Client: The target is elongation factor P: MRRSIETACLAFAAVLPAGGAQAAIPFFNATCPGAIEVHADEGGPIFVNGREARLRRFNDNYYEARSGEVTISLTIRPDGSPDVSYTGKGRANGVCRIKAAPAGGT

The starting nanobody, numbered sequentially along its chain, is: ELQLVESGGGLVQAGGSLTVSCAASGFTLSMYNIHWSRQAPGKERELVATINRNGYIFYADTVKGRFTISRDNAKNTLYLQMNSLKPEDTAMYYCARFEGGEDGDSYWGQGTQVTVSG

The two are predicted to dock like this:
């Protein structure tokens, strides 16, 4: 693969997605089976046990965040709320429980 | 050109305090989700604290109650006030800007070393 110059630098005046706002990852904290703690900021990143996960967007309502052997699956429901599950080493999997927002968060 | 420059690290005794800062240039800090992470020798980077563009803050359990993240928008600078430092807080401290979107990882500074001796 070539590091094409592109120039690309010319075009990224944040042409990005004014229209994609509703697709943003919500701010949430979740606990998954196996003592896995997940933190997401609005729009990302997603942290798995404190490690920044490699985020992959499949579409406006489905994301995966991968950290080592753990993959967090995030579905954004029509009301904007997150539905979170994980898969891990071997056949480990489960649904994650969304935690209440911290006091004082706005 | 986009830059994140951490500073303020140093040697401090256990129980002491230290503030590290991250000066941002080439972008407006308050428009992005920003975080502090740290990496101790032989370990992977771990999240310390976040502040997102909406002002929501999150702390890792290991630092909650001892560390405070803040942002000075006039100076375009992120801070981490670290109190009650422990030897386990010894690490290279990095600030990072999440690049966002479907392709994003964070953009990282070079880090500043904090060493806590007991």
């Amino acid at each position: 693969m070539r590091r094409s110059i592109e120039t690309a630098c010319l075009a990224f005046a944040a042409v990005l997605p004014a229209g994609g706002a509703q697709a943003a990852i919500p701010f949430f904290n979740a606990t998954c089976p196996g003592a896995i703690e997940v933190h997401a900021d609005e729009g990302g990143p997603i942290f798995v046990n404190g490690r920044e996960a490699r985020l992959r967007r499949f579409n406006d309502n489905y994301y995966e965040a991968r950290s080592g052997e753990v993959t967090i699956s995030l579905t954004i429901r029509p009301d904007g709320s997150p539905d979170v599950s994980y898969t891990g080493k071997g056949r480990a999997n489960g649904v994650c429980r969304i935690k209440a927002a911290p006091a004082g968060g706005t | 050109e986009l830059q994140l420059v951490e500073s303020g690290g140093g040697l401090v005794q256990a129980g002491g305090s230290l503030t590290v800062s991250c000066a941002a240039s080439g972008f407006t800090l308050s428009m992005y989700n920003i975080h502090w992470s740290r990496q101790a020798p032989g370990k992977e980077r771990e999240l310390v604290a976040t502040i997102n563009r909406n002002g929501y803050i999150f702390y890792a359990d290991t630092v909650k109650g001892r560390f405070t993240i803040s942002r000075d928008n006039a100076k375009n600078t992120l801070y981490l006030q670290m109190n009650s430092l422990k030897p386990e807080d010894t690490a290279m401290y990095y600030c990072a800007r999440f690049e966002g979107g479907e392709d994003g990882d964070s953009y990282w500074g070079q880090g500043t070393q904090v060493t806590v001796s007991g």

Consultant: The structures and binding effects are all computed, and only experiments could confirm them.

Client: The first trial is N52→T in the binder's CDR2, where N52 rests against target D41. Does the variant bind less or more avidly than the start?

Consultant: Far less avidly, by prediction. No reliable pose emerges, and the contacts don't explain why. The start remains the running best.

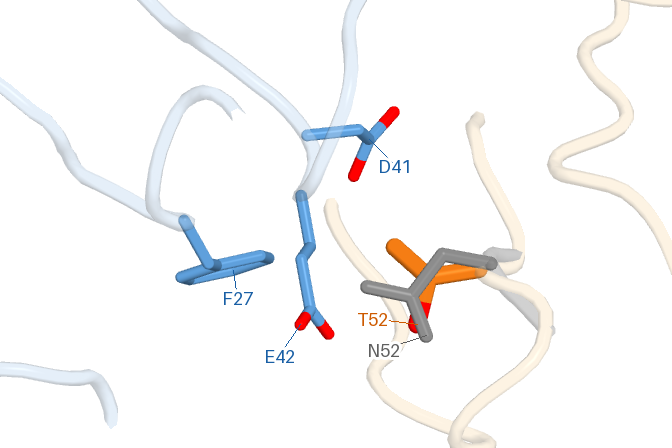
N52→T overlaid on the earlier pose, with the old side chain gray, the new one orange, and target F27, D41 and E42 blue. In every panel, a dashed line is a polar contact in that particular model; a bond that most other predictions lack is treated as absent in the text.

Client: Binder G104, in CDR3, grazes target L55. How do you rate G104→D?

Consultant: Most likely very harmful. The model cannot place this variant with confidence. The loop may need glycine's flexibility, or a charge may sit poorly beside leucine.

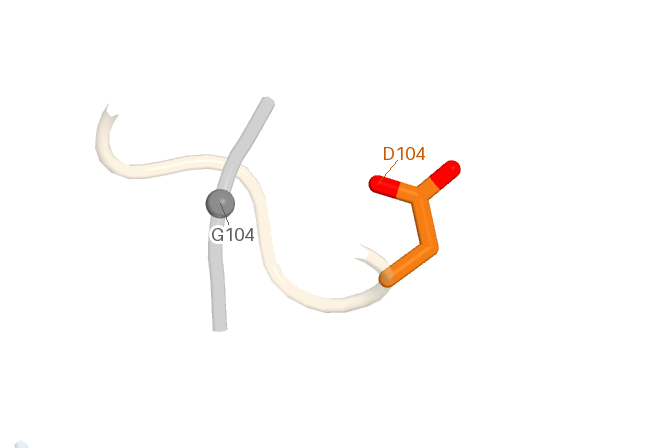
G104→D overlaid on the earlier pose.

Client: Binder G100, also in CDR3, has no stable contact. Which way does G100→I shift affinity?

Consultant: Upward; predicted affinity rises, making this the running best. Isoleucine meets target G43, probably adding buried surface where glycine offers no side chain.

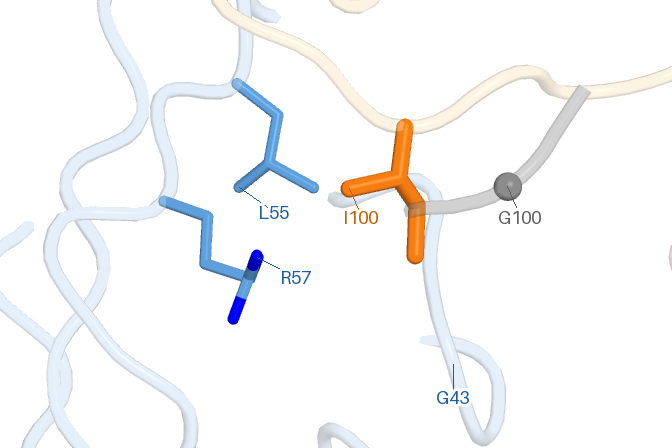
G100→I with target G43, L55 and R57.

Client: In CDR3, F98 covers target G44, P45 and L55, G101 has no regular partner, and S106 hydrogen-bonds to target E52. Would F98→N, G101→L and S106→Y together mature affinity?

Consultant: No, they are predicted to erode it severely, with no credible pose. Losing the ring on a nonpolar patch is a plausible cause, but this trial cannot separate the substitutions.

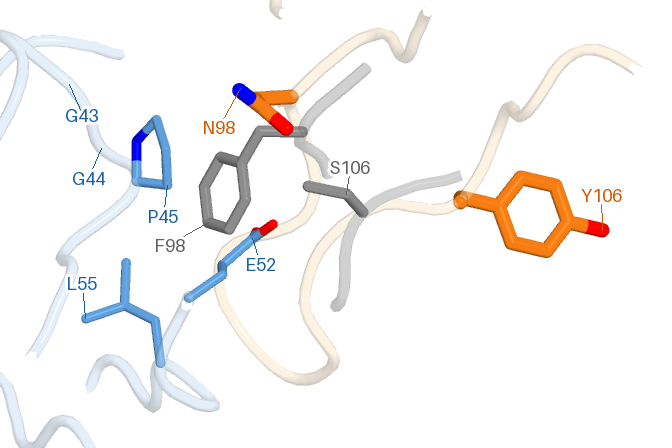
F98→N and S106→Y with target G43, G44, P45, E52 and L55.

Client: The next trial combines H35→Y, G101→V and D103→F. In CDR1, H35 touches target F47 and hydrogen-bonds to target E52; in CDR3, G101 lacks a partner and D103 grazes target L55. Is binding less or more avid?

Consultant: More avid in the model, so all three join the running best. Binder Y35 keeps histidine's contacts and adds target P45, F103 lies against target R56, and V101 brushes target R57. Binder I100 moves from target G43 to L55 and Y63, N52 gains a hydrogen bond to target D41, and S106 loses its backbone bond to target E52. Broader packing may explain the gain, though no single substitution can take the credit.

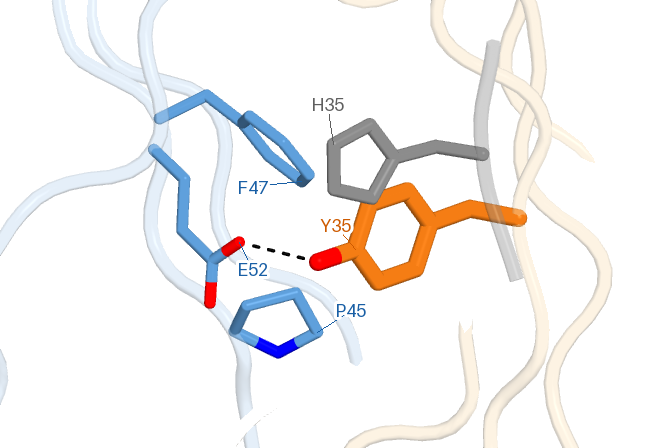
H35→Y with target P45, F47 and E52.

Client: Rate Y35→F, given that binder Y35 contacts target P45 and F47 and hydrogen-bonds to E52.

Consultant: Strongly harmful, most likely. The ring keeps its packing, but the bond to target E52 disappears, and binder N52 and I100 lose contacts too. Since only the hydroxyl is removed, its hydrogen bond appears to be an anchor.

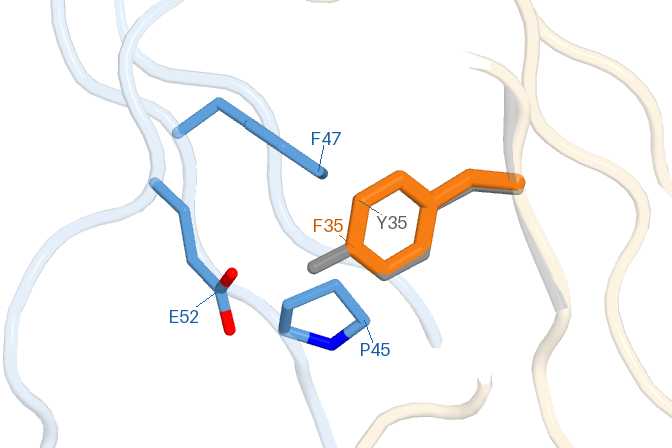
Y35→F with target P45, F47 and E52.

Client: In CDR3, E102 forms a salt bridge with target R56 and a backbone hydrogen bond with target R57. Predict the direction for E102→W.

Consultant: Neither direction; affinity is likely about unchanged, and E102 stays. Tryptophan gives up the salt bridge but keeps the backbone bond and leans on target R57, which binder I100 stops touching. The charge seems replaceable, perhaps because new packing compensates.

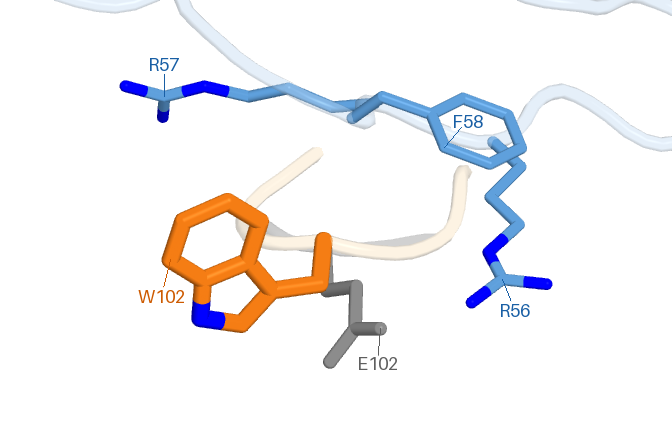
E102→W with target R56, R57 and F58.

Client: Binder F103 lies against target R56. Would F103→A count as affinity maturation?

Consultant: No, predicted affinity falls sharply. Alanine only skims target R54, and binder E102 loses its salt bridge. Aromatic rings pack well against arginine, and this one probably steadies the loop.

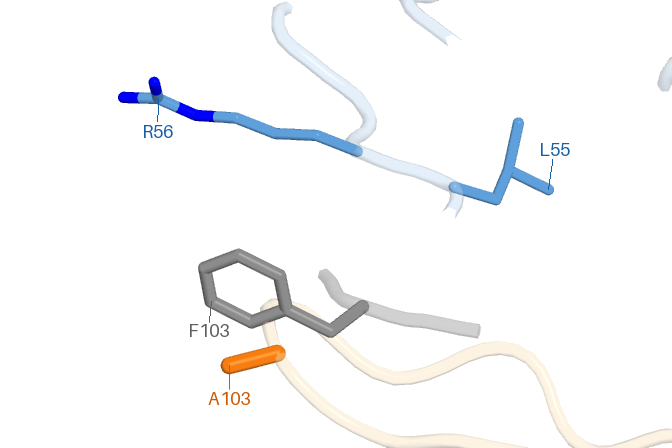
F103→A with target L55 and R56.

Client: Binder S106 hydrogen-bonds to target E52. Does the S106→G variant bind less or more avidly than the running best?

Consultant: Much less avidly, as computed. That bond vanishes and the pose shifts. Binder V101 reaches target R54 and L55, and binder D105 pairs with R54, but E102 loses both its links and N52 its packing on target D41. Serine presumably helps hold CDR3 in register.

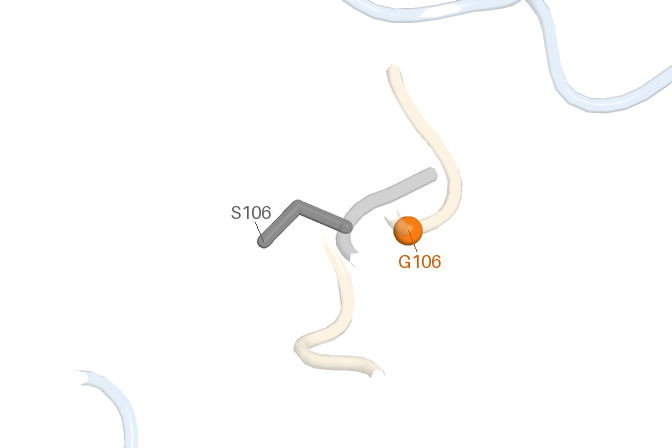
S106→G, with the earlier binder overlaid on the new pose.

Client: In CDR2, N52 touches and hydrogen-bonds to target D41, I57 grazes target F27, and F58 rests on target N29 and H39. Rate N52→Y, I57→N and F58→I together.

Consultant: Very harmful, most likely. Without a dependable pose, I can only suggest crowding by tyrosine or loss of the F58 ring; the effects are not separated here.

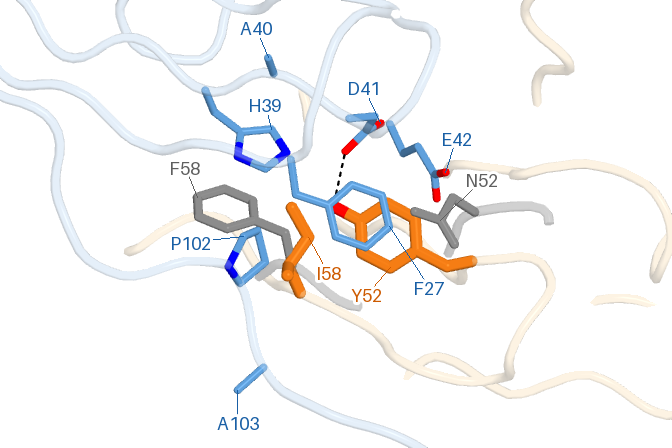
N52→Y and F58→I with target residues including F27, H39, D41 and E42.

Client: Binder V101 just brushes target R57. Where does V101→K send affinity?

Consultant: Neither way; predicted affinity is about level, so valine stays. Lysine hydrogen-bonds to target R57 through its backbone, which suggests the side chain matters little.

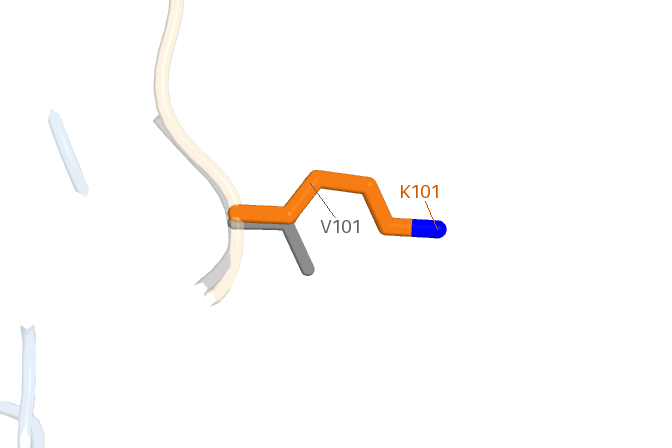
The binder's V101→K substitution.

Client: Would F58→V alone mature affinity? That binder ring rests on target N29 and H39.

Consultant: No, it is expected to erode affinity badly, and no convincing pose emerges. Valine is hydrophobic too, but probably lacks the reach and flat face to cover those residues.

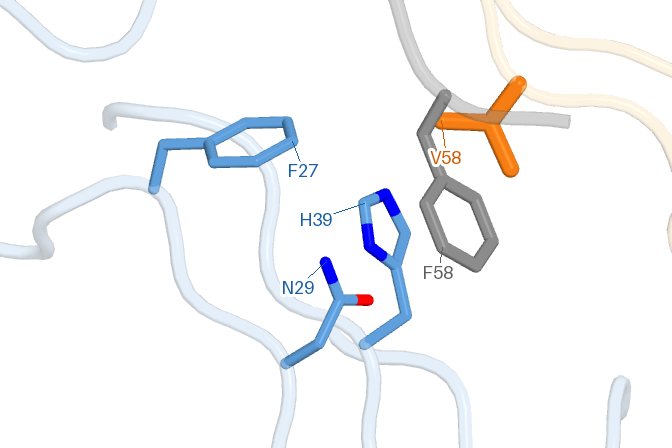
F58→V with target F27, N29 and H39.

Client: Now F58→V comes with R53→A and V101→G. Binder F58 contacts target N29 and H39, R53 in CDR2 has no lasting contact, and V101 skims target R57. Less or more avid?

Consultant: Far less avid than the running best, by prediction, again without a reliable pose. F58→V does that alone, so this says little about the other substitutions.

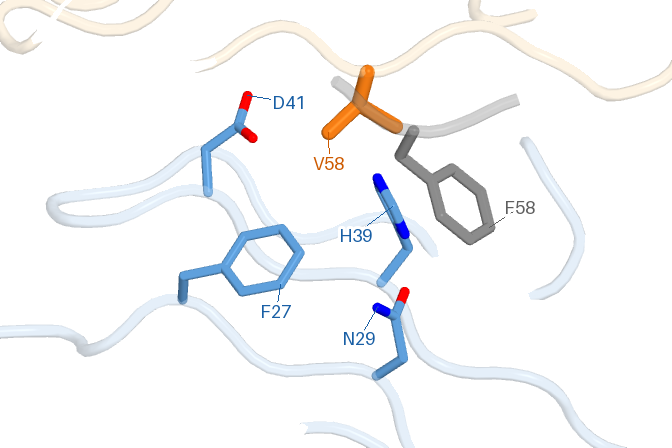
F58→V with target F27, N29, H39 and D41.

Client: Rate F98→L, at the binder position covering target G44, P45 and L55.

Consultant: Severely harmful, most likely. The model settles on no trustworthy pose. Hydrophobicity alone seems insufficient; a flat ring may fit against glycine and proline as branched leucine cannot.

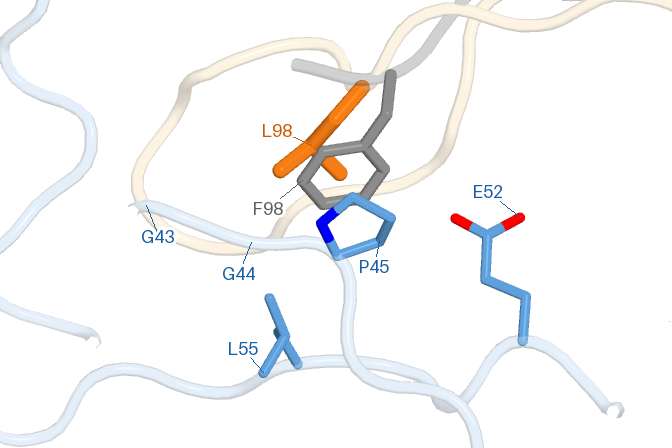
F98→L with target G43, G44, P45, E52 and L55.

Client: This trial applies N52→T to the running best, where binder N52 touches and hydrogen-bonds to target D41. Which way does affinity move?

Consultant: Upward, in the prediction, and threonine is carried forward. It contacts target F27 and D41, while binder T50 now packs against D41 and takes over the hydrogen bond. The same substitution fares far worse in the starting design, so its value apparently depends on the substitutions adopted since.

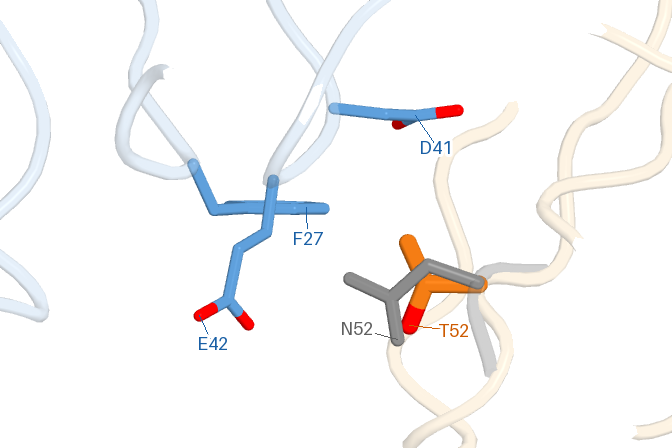
N52→T with target F27, D41 and E42.

Client: Binder E102 has its salt bridge to target R56 and backbone bond to target R57. Is E102→D affinity-maturing?

Consultant: No, modelled affinity drops steeply. Aspartate keeps the charge but holds no stable contact, and binder I100 loses target R57. Since tryptophan preserves the backbone bond and is tolerated, that pairing probably matters more than charge.

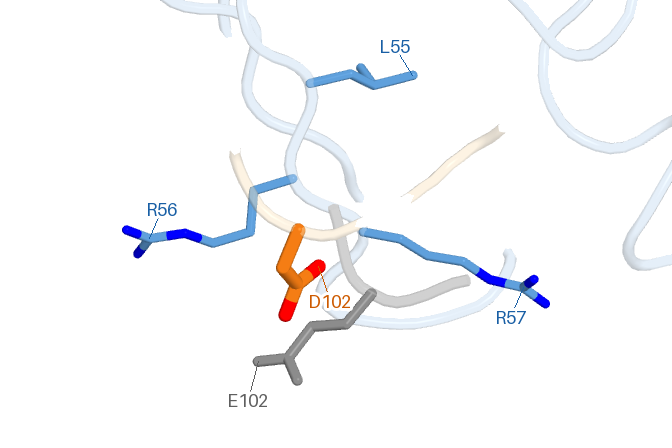
E102→D with target L55, R56 and R57, the earlier binder overlaid on the new pose.

Client: Binder T52 sits against target F27 and D41. Does T52→I bind less or more avidly?

Consultant: Less avidly, by prediction. Isoleucine contacts target D41 and E42 instead. Binder N54 loses its hydrogen bond to target E42, L47 its packing on target G50, and F58 trades target N29 for F27. The extra bulk may displace its neighbors.

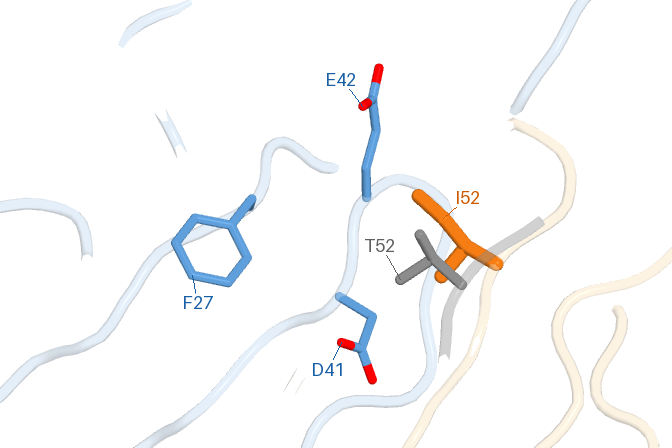
T52→I with target F27, D41 and E42.

Client: Rate T52→E, replacing that same threonine against target F27 and D41.

Consultant: Harmful, most likely. Glutamate touches target F27, D41 and E42 and hydrogen-bonds to the E42 backbone, while binder Y56 gains target G104. However, its negative charge lies beside two target carboxylates, and repulsion probably outweighs the added contacts.

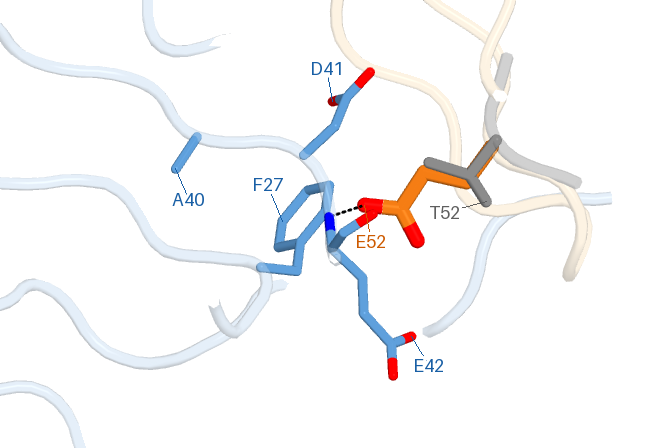
T52→E with target F27, A40, D41 and E42.

Client: Which design ranks best overall?

Consultant: The one carrying H35→Y, N52→T, G100→I, G101→V and D103→F. Its interface is confidently modelled, and it is predicted to bind far better than the start: ELQLVESGGGLVQAGGSLTVSCAASGFTLSMYNIYWSRQAPGKERELVATITRNGYIFYADTVKGRFTISRDNAKNTLYLQMNSLKPEDTAMYYCARFEIVEFGDSYWGQGTQVTVSG

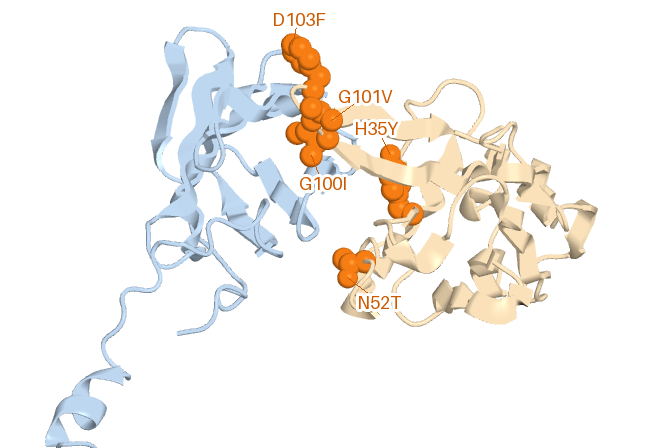
The final complex, with the target pale blue, the binder pale orange and side chains that differ from the start as orange spheres.

Client: What does this target want from a binder?

Consultant: The predictions favor aromatic rings at four binder positions: F98 on target G44, P45 and L55; F58 on target N29 and H39; F103 on target R56; and Y35 on target P45 and F47. They also favor hydroxyls at binder 35 and 106 for bonding to target E52.

In CDR3, they favor hydrophobic I100 against target L55, R57 and Y63, and backbone pairing from binder E102 and G104 to target R57 and L55, respectively. Binder 101 accepts valine or lysine. At binder 52, small, neutral threonine does best once the other substitutions are present. Binder N33 and N54 add hydrogen bonds around target E42, and framework E44 and L47 engage target R51 and G50, though no trial varies them.

The predictions argue against shrinking the rings, removing those hydroxyls, putting aspartate at binder 102 or 104, or placing bulk or negative charge at binder 52, beside the target's acidic D41 and E42.